Interviewer: The target is the bacterial ribosomal silencing factor RsfS: MQGTELQQFVIDKLEDSKAQDIVSIDVRGKSNITDCMVICTGTSNRHLMSVAHNLVDDCREAGIMPLGVEGQGISDWIIVDLGELMVHVMQEDSRRMYELEKLWS

The starting minibinder is: MKKEIIRILLRLLAKLRQAEVELQYILDFIEENGDDEFGEYYEELEEIREDVKEAARIVYEILKELQ

Predicted starting complex, target first:
């Protein structure tokens, strides 16, 4: 699973976990970081962890192994790195602080 | 190669942010529970938190310049 299919899979799983304000940014041709970034908002540290945990579990069940997960535990920003797609699960304050959407637009 | 380094820097920024948040959690605990066996380290922990925050700021600035 890759490309647009992976992107839609991720978006669907984030929605199932009640992540808010889900934004997908296609950065092919604008950045060398990844092909796509998906950014969403969680309402608390517990919600961030639930969103990320469910996504990782669903990816593993689908045969997609994350390259890495950052921010598990006490944090306001979790990254699930799938390689061609990076998923950012953030609380509102950290999302505004780093403005990732503007950094690679 | 450059793409991989930028990915590492972004993940590093998230790690530094987590360290900052963890340190703040500890500082808040000390303030809420009074001066116990951890209270004597409050100033040192606060200094570490500020250093981590500055390191994160620098990594963020580097990421901005690489765009």
């Amino acid at each position: 699973m890759q490309g647009t299919e992976l992107q839609q899979f991720v978006i669907d799983k984030l929605e199932d976990s009640k992540a808010q304000d889900i934004v997908s940014i296609d950065v092919r041709g604008k950045s060398n970081i990844t092909d796509c970034m998906v950014i969403c908002t969680g309402t608390s540290n517990r919600h961030l962890m639930s969103v990320a945990h469910n996504l990782v579990d669903d990816c593993r069940e689908a045969g997609i192994m994350p390259l890495g997960v950052e921010g598990q535990g006490i944090s306001d920003w979790i990254i699930v790195d799938l390689g061609e797609l990076m998923v950012h699960v953030m609380q509102e304050d950290s999302r505004r602080m780093y403005e990732l959407e503007k950094l690679w637009s | 190669m450059k793409k991989e380094i930028i990915r590492i820097l972004l993940r590093l920024l998230a790690k530094l942010r987590q360290a900052e948040v963890e340190l703040q959690y500890i500082l808040d605990f000390i303030e809420e529970n009074g001066d116990d066996e951890f209270g004597e380290y409050y100033e040192e922990l606060e200094e570490i938190r500020e250093d981590v925050k500055e390191a994160a700021r620098i990594v963020y600035e580097i990421l901005k310049e690489l765009q």

All structures and outcomes here are model predictions, not experimental measurements.

The first step is E22Y. What happens?

Designer: Binder Glu22 rests against target Ile74. With tyrosine, predicted binding is about the same. The ring also meets Ile74, apparently to no advantage, and the starting sequence remains the working design.

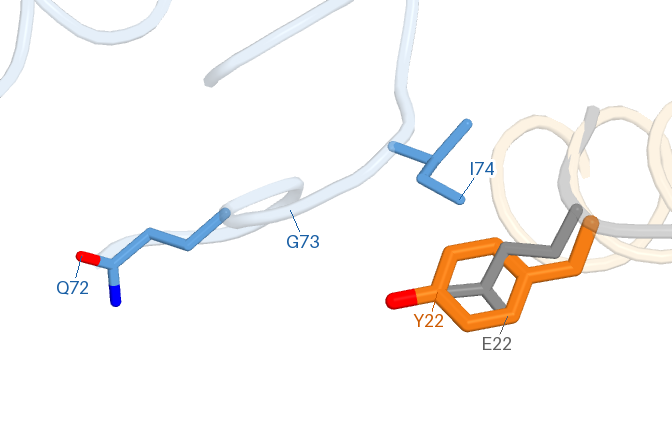
E22Y, with the old side chain gray, the new one orange, and target Gln72, Gly73 and Ile74 blue. The close-ups each come from a single predicted structure, whose polar contacts are dashed; the discussion ignores those that don't recur across predictions.

Interviewer: What about K15N?

Designer: Binder Lys15 lies against target Glu70. The mutation is expected to reduce affinity. Asparagine hydrogen bonds to Glu70, but probably cannot make up for losing a positive charge beside that acid.

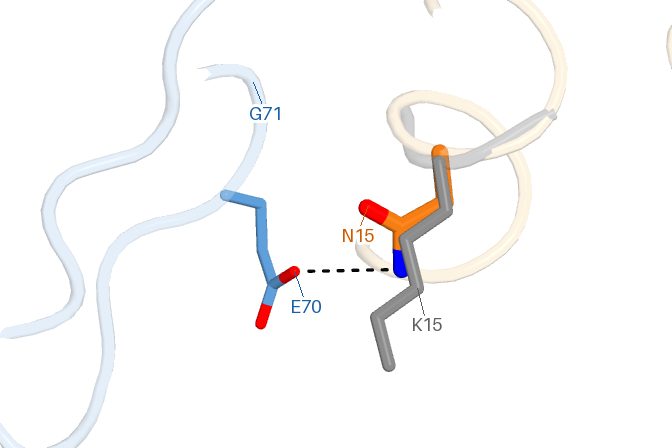
K15N beside target Glu70 and Gly71.

Interviewer: And K3I, R17E, Q18E and Y60F together?

Designer: Binder Lys3 touches target Asn32 and Ile33, Arg17 forms a salt bridge with target Asp76, and Gln18 and Tyr60 hydrogen bond to the target's backbone. Predicted binding is far weaker, and no reliable complex emerges. New acids near Asp76 may be repelled, though no single mutation can be blamed.

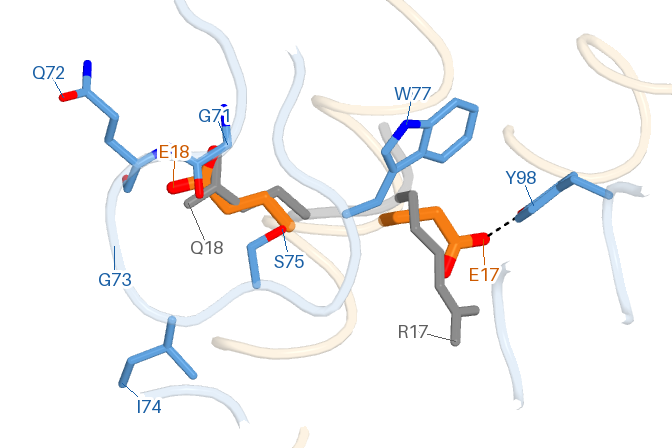
Q18E and R17E near target Gly71 to Ser75, Trp77 and Tyr98.

Interviewer: How does L10W fare with K15N?

Designer: Binder Leu10 sits on target Trp77, Met86 and His88, and Lys15 on target Glu70. The pair underperforms badly in silico. Tryptophan reaches further, to target Ile79, Leu100, Leu103 and Trp104, and asparagine again bonds to Glu70. However, binder Arg11 loses its salt bridge to Glu70, so poorer charge pairing may contribute.

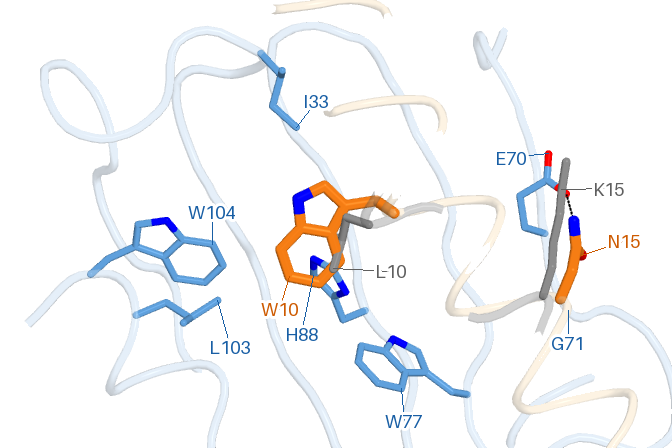
L10W and K15N with target Glu70, Trp77, His88 and Trp104.

Interviewer: What does E22V do?

Designer: It replaces the glutamate lying on target Ile74, and is expected to enhance affinity, so it enters the working design. Valine keeps that contact, and binder Lys15 gains a salt bridge to target Glu70. Tyrosine also removed the charge and brought that bridge, so valine's compact nonpolar shape is the likelier advantage.

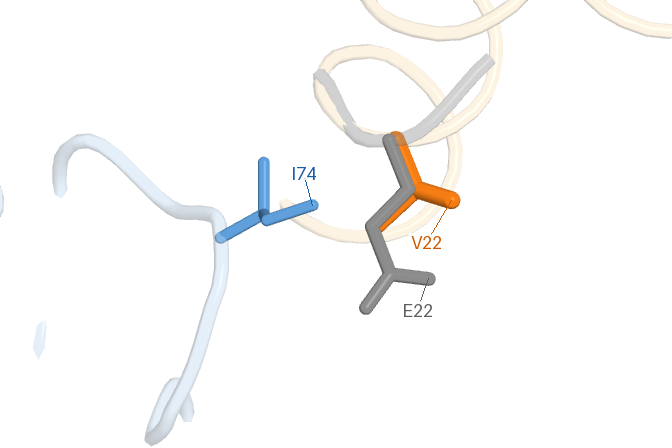
E22V beside target Ile74.

Interviewer: Next, K2M with Q18F?

Designer: Binder Lys2 has no lasting target contact, while Gln18 hydrogen bonds to the backbone of target Gln72 and Ile74. Predicted binding hardly changes, and neither mutation is kept. Methionine stays unengaged, and phenylalanine spreads along the target loop from Gly71 to Ser75, perhaps trading hydrogen bonds for comparable packing.

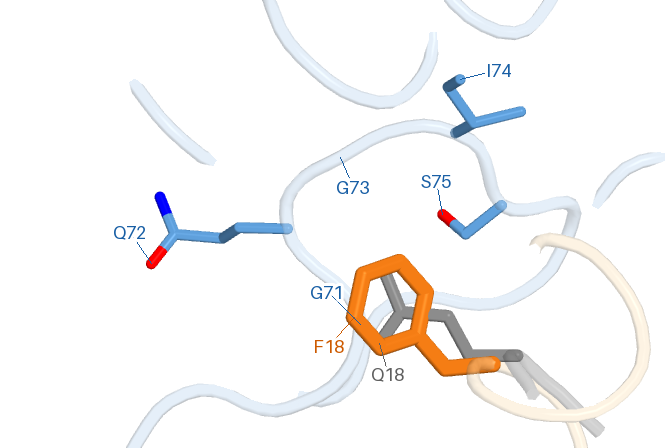
Q18F along target Gly71 to Ser75.

Interviewer: And Y60F alone?

Designer: Binder Tyr60 touches target Tyr98 and Leu103 and hydrogen bonds to the Tyr98 backbone. Expected affinity stays level, so the working design is unchanged. Phenylalanine keeps both packing contacts, suggesting that the hydroxyl is dispensable.

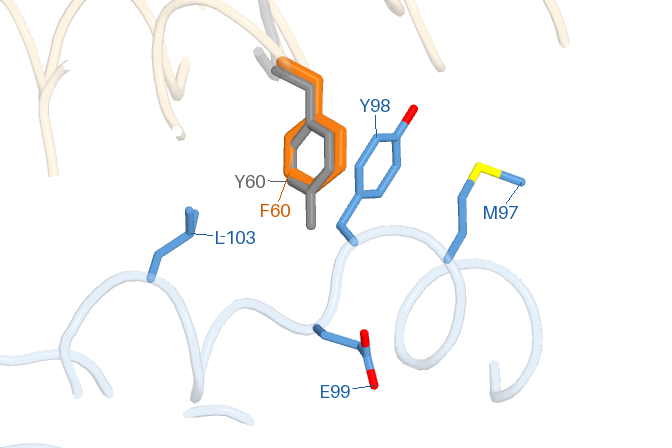
Y60F near target Tyr98 and Leu103.

Interviewer: What about R11N and R17V?

Designer: Both binder arginines form salt bridges, Arg11 with target Glu70 and Asp81, and Arg17 with target Asp76. Replacing them is predicted to impair binding severely. The binder can no longer be placed with confidence, plausibly because it has lost so much charge complementarity at once.

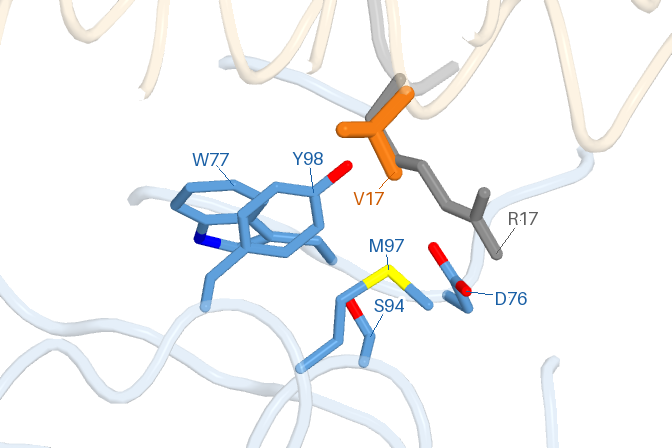
R17V near target Asp76, Trp77, Met97 and Tyr98.

Interviewer: Suppose the step is A14I, V22M, Y25A and Y60F.

Designer: Binder Ala14 fits against target Trp77 and Ile79, Val22 and Tyr25 share target Ile74, and Tyr60 meets target Tyr98 and Leu103. This variant is expected to be a weaker binder. Isoleucine adds target Glu70, methionine keeps Ile74 and phenylalanine keeps Tyr98, but alanine falls short of Ile74. That loss, or crowding at position 14, could be responsible.

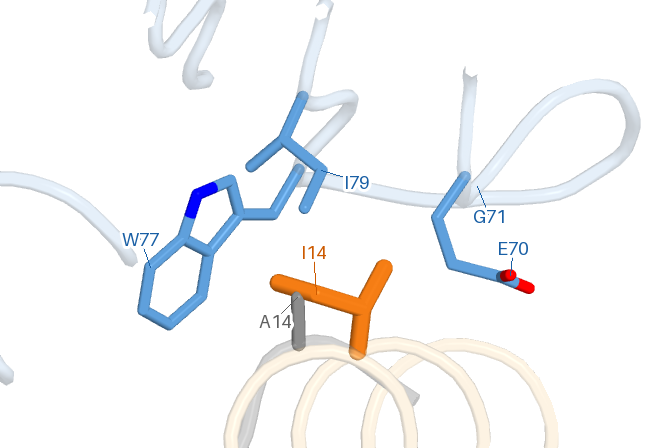
A14I with target Glu70, Trp77 and Ile79.

Interviewer: How about K3Y, V21Q, Y60F and L63I?

Designer: In the working design, Lys3 pairs with target Asp35, Val21 touches target Ile74 and Ser75, Tyr60 bonds to target Tyr98, and Leu63 grazes target Leu103. The combination outperforms in silico, and all four are carried forward. Binder Tyr3 lies on target Val27, and Gln21 hydrogen bonds to both the side chain and backbone of target Asp76. Phenylalanine stays on Tyr98, and isoleucine remains marginal. The new contacts may explain the gain, but this step cannot divide the credit.

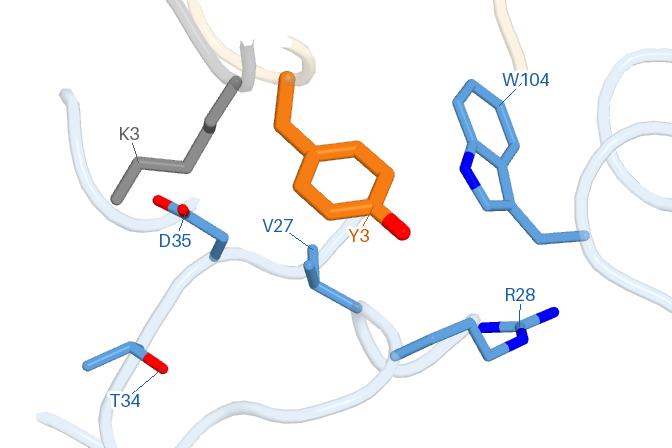
K3Y near target Val27 and Asp35.

Interviewer: What follows from R11Y, K15N, R17K and Q21H?

Designer: The old residues all engage target acids: Arg11 holds Glu70 and Asp81, Lys15 holds Glu70, and Arg17 and Gln21 hold Asp76. Predicted binding is much weaker. Tyrosine and asparagine offer hydrogen bonds, lysine rests on target Tyr98, and histidine touches Asp76 without bonding. The likely cost is losing salt bridges all along this acidic surface.

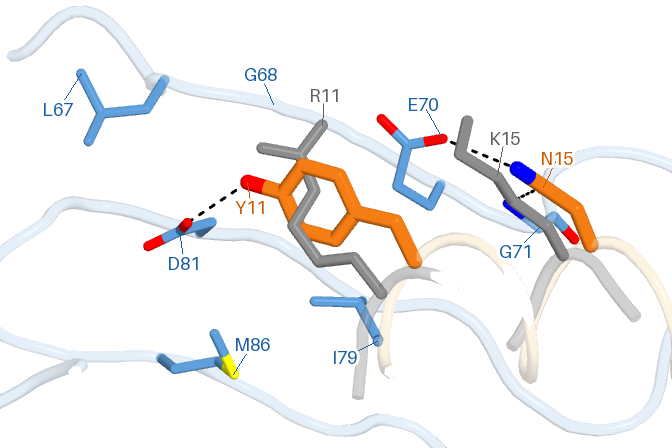
R11Y and K15N with target Glu70, Gly71, Ile79 and Asp81.

Interviewer: And I6W, L10V, K15A and F60V?

Designer: Binder Ile6 touches target Trp104, Leu10 target Met37 and Met86, Lys15 target Glu70, and Phe60 target Tyr98. The set is expected to reduce affinity sharply. Tryptophan keeps Trp104 and the valines keep Met86 and Tyr98, but alanine scarcely reaches Glu70. Thinner hydrophobic packing and a missing salt bridge may add up.

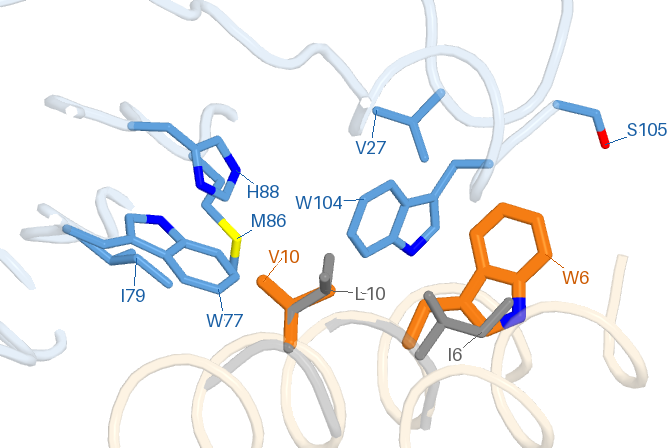
L10V and I6W near target Trp77, Met86 and Trp104.

Interviewer: What if Y3K restores the original lysine?

Designer: Binder Tyr3 rests on target Val27, and the reversal underperforms in silico. Lysine touches target Asn32 and Ile33 and regains the salt bridge to target Asp35. Tyrosine therefore appears to contribute in this background, perhaps because a salt bridge competing with water is worth less than ring packing.

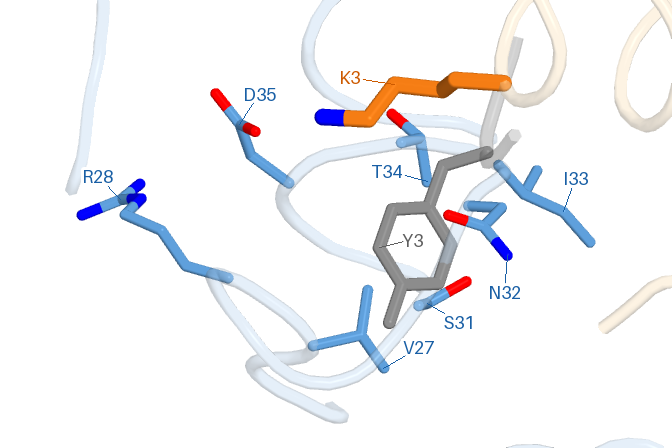
Y3K with target Val27, Asn32, Ile33 and Asp35.

Interviewer: How do R7M, R11N, A14I and Q18T fare?

Designer: Binder Arg7 and Arg11 both pair with target Asp81, Ala14 sits on target Trp77 and Ile79, and Gln18 bonds to the target's loop backbone. The variant is expected to be a far weaker binder. There is no trustworthy bound structure to inspect, though removing several polar anchors is a plausible cause.

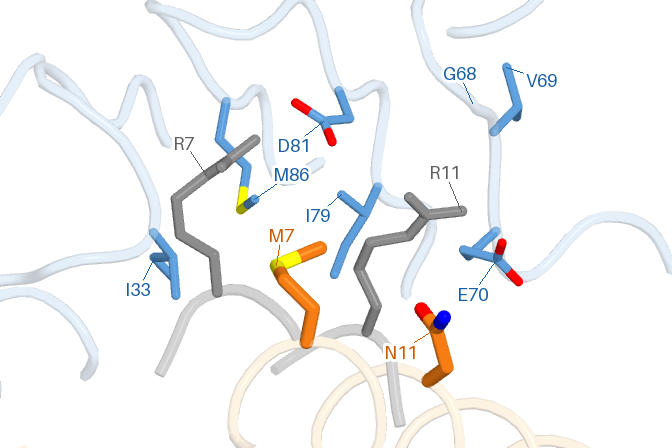
R11N and R7M near target Glu70, Asp81 and Met86.

Interviewer: What about R11Y with Q21H?

Designer: Binder Arg11 bridges target Glu70 and Asp81, and Gln21 hydrogen bonds to target Asp76. The pair is predicted to impair binding. Tyrosine touches Glu70 and hydrogen bonds to Asp81, while histidine only leans on target Ile74 to Asp76. Either the lost salt bridges or the lost Asp76 bonds could matter.

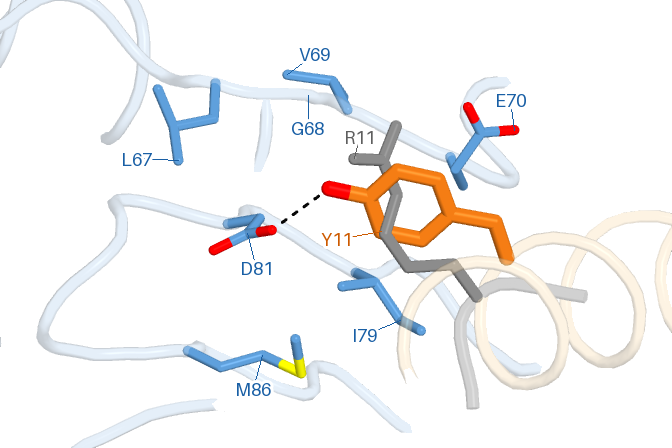
R11Y beside target Glu70 and Asp81.

Interviewer: And L10W by itself?

Designer: Binder Leu10 contacts target Met37 and Met86. With tryptophan, predicted binding is weaker, even though the ring fills a broad target pocket of Trp77, Ile79, Met86, His88, Leu100, Leu103 and Trp104. Binder Tyr3, Ile6 and Arg7 shift toward target Asn32 and Ile33, so accommodating the ring may carry a cost.

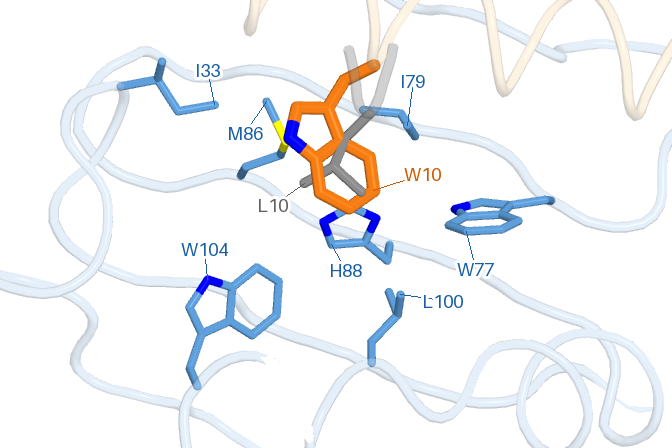
L10W among target Trp77, Met86, His88 and Trp104.

Interviewer: Next, I6D, R11Y, K15N and D36G?

Designer: Binder Ile6 touches target Trp104, Arg11 and Lys15 pair with target Glu70, and Asp36 has no stable target partner. This step underperforms in silico. Aspartate lands on target Ile33, tyrosine and asparagine exchange salt bridges for hydrogen bonds, and glycine remains unengaged. An acid against a nonpolar residue and reduced positive charge are both possible causes.

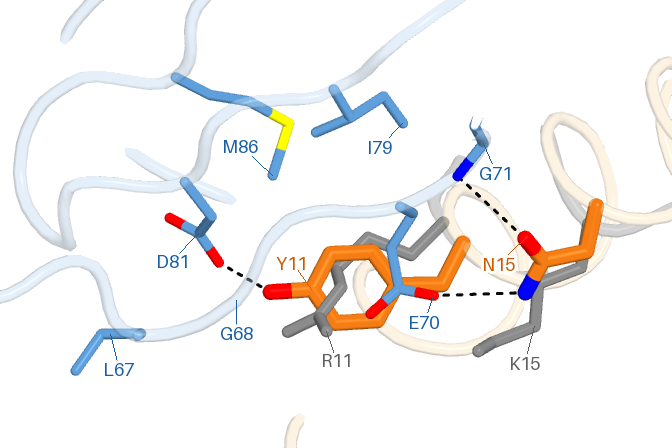
R11Y and K15N near target Glu70, Gly71 and Asp81.

Interviewer: What does Y25L do?

Designer: Binder Tyr25 lies against target Ile74. Leucine is expected to reduce affinity. It still touches Ile74, so the contacts do not explain the difference.

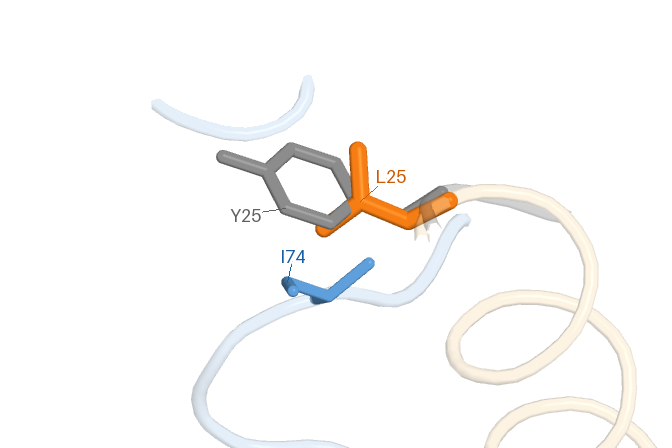
Y25L beside target Ile74.

Interviewer: And L10W with R11Y?

Designer: Binder Leu10 sits on target Met37 and Met86, while Arg11 bridges target Glu70 and Asp81. Together the mutations are predicted to improve binding, and both join the working design. Tryptophan fills the pocket around target Trp77 and Trp104, and tyrosine touches Glu70 and hydrogen bonds to Asp81.

L10W alone underperforms in silico, as does every earlier set containing R11Y, so the effect depends on context. The neighbouring rings may settle better together, but their contacts resemble those seen before and do not reveal why.

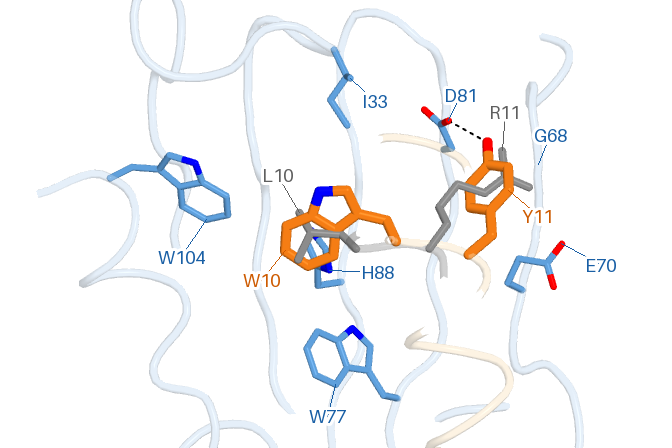
L10W and R11Y with target Glu70, Trp77, Asp81 and Trp104.

Interviewer: Which design is best overall?

Designer: The one carrying K3Y, L10W, R11Y, V21Q, E22V, Y60F and L63I. It is expected to be a far stronger binder than the start, and its interface is predicted with confidence.

Its sequence is: MKYEIIRILWYLLAKLRQAEQVLQYILDFIEENGDDEFGEYYEELEEIREDVKEAARIVFEIIKELQ

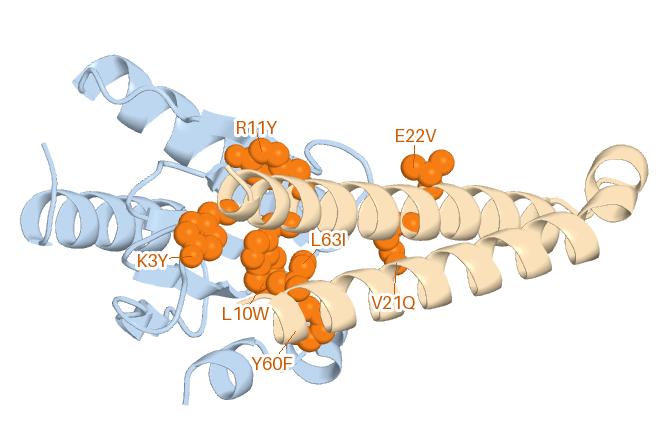
The final complex, with the target pale blue, the binder pale orange and side chains that differ from the start as orange spheres.

Interviewer: So what does this target want from a binder?

Designer: The predictions favor one main helix that covers a hydrophobic pocket and pairs with the acids around it. Binder Trp10 fills that pocket, but is favored only alongside Tyr11. Positive side chains at binder positions 7, 15 and 17 meet target Asp81, Glu70 and Asp76, respectively, although only position 15 is tested alone.

Along the target loop, binder Gln18 and Gln21 supply hydrogen bonds, with phenylalanine apparently tolerated at 18. Target Ile74 is best served by a compact valine at 22 and a tyrosine at 25. Tyrosine is also preferred to lysine at binder position 3, and the second helix contributes an aromatic ring at 60 against target Tyr98, with no need for a hydroxyl.

The predictions argue against removing several positive charges together, placing acids near target Asp76, or shrinking the side chains that carry the packing, though much of that evidence comes from combined mutations. They also favor judging neighbouring positions together, since more contacts alone do not ensure stronger predicted binding.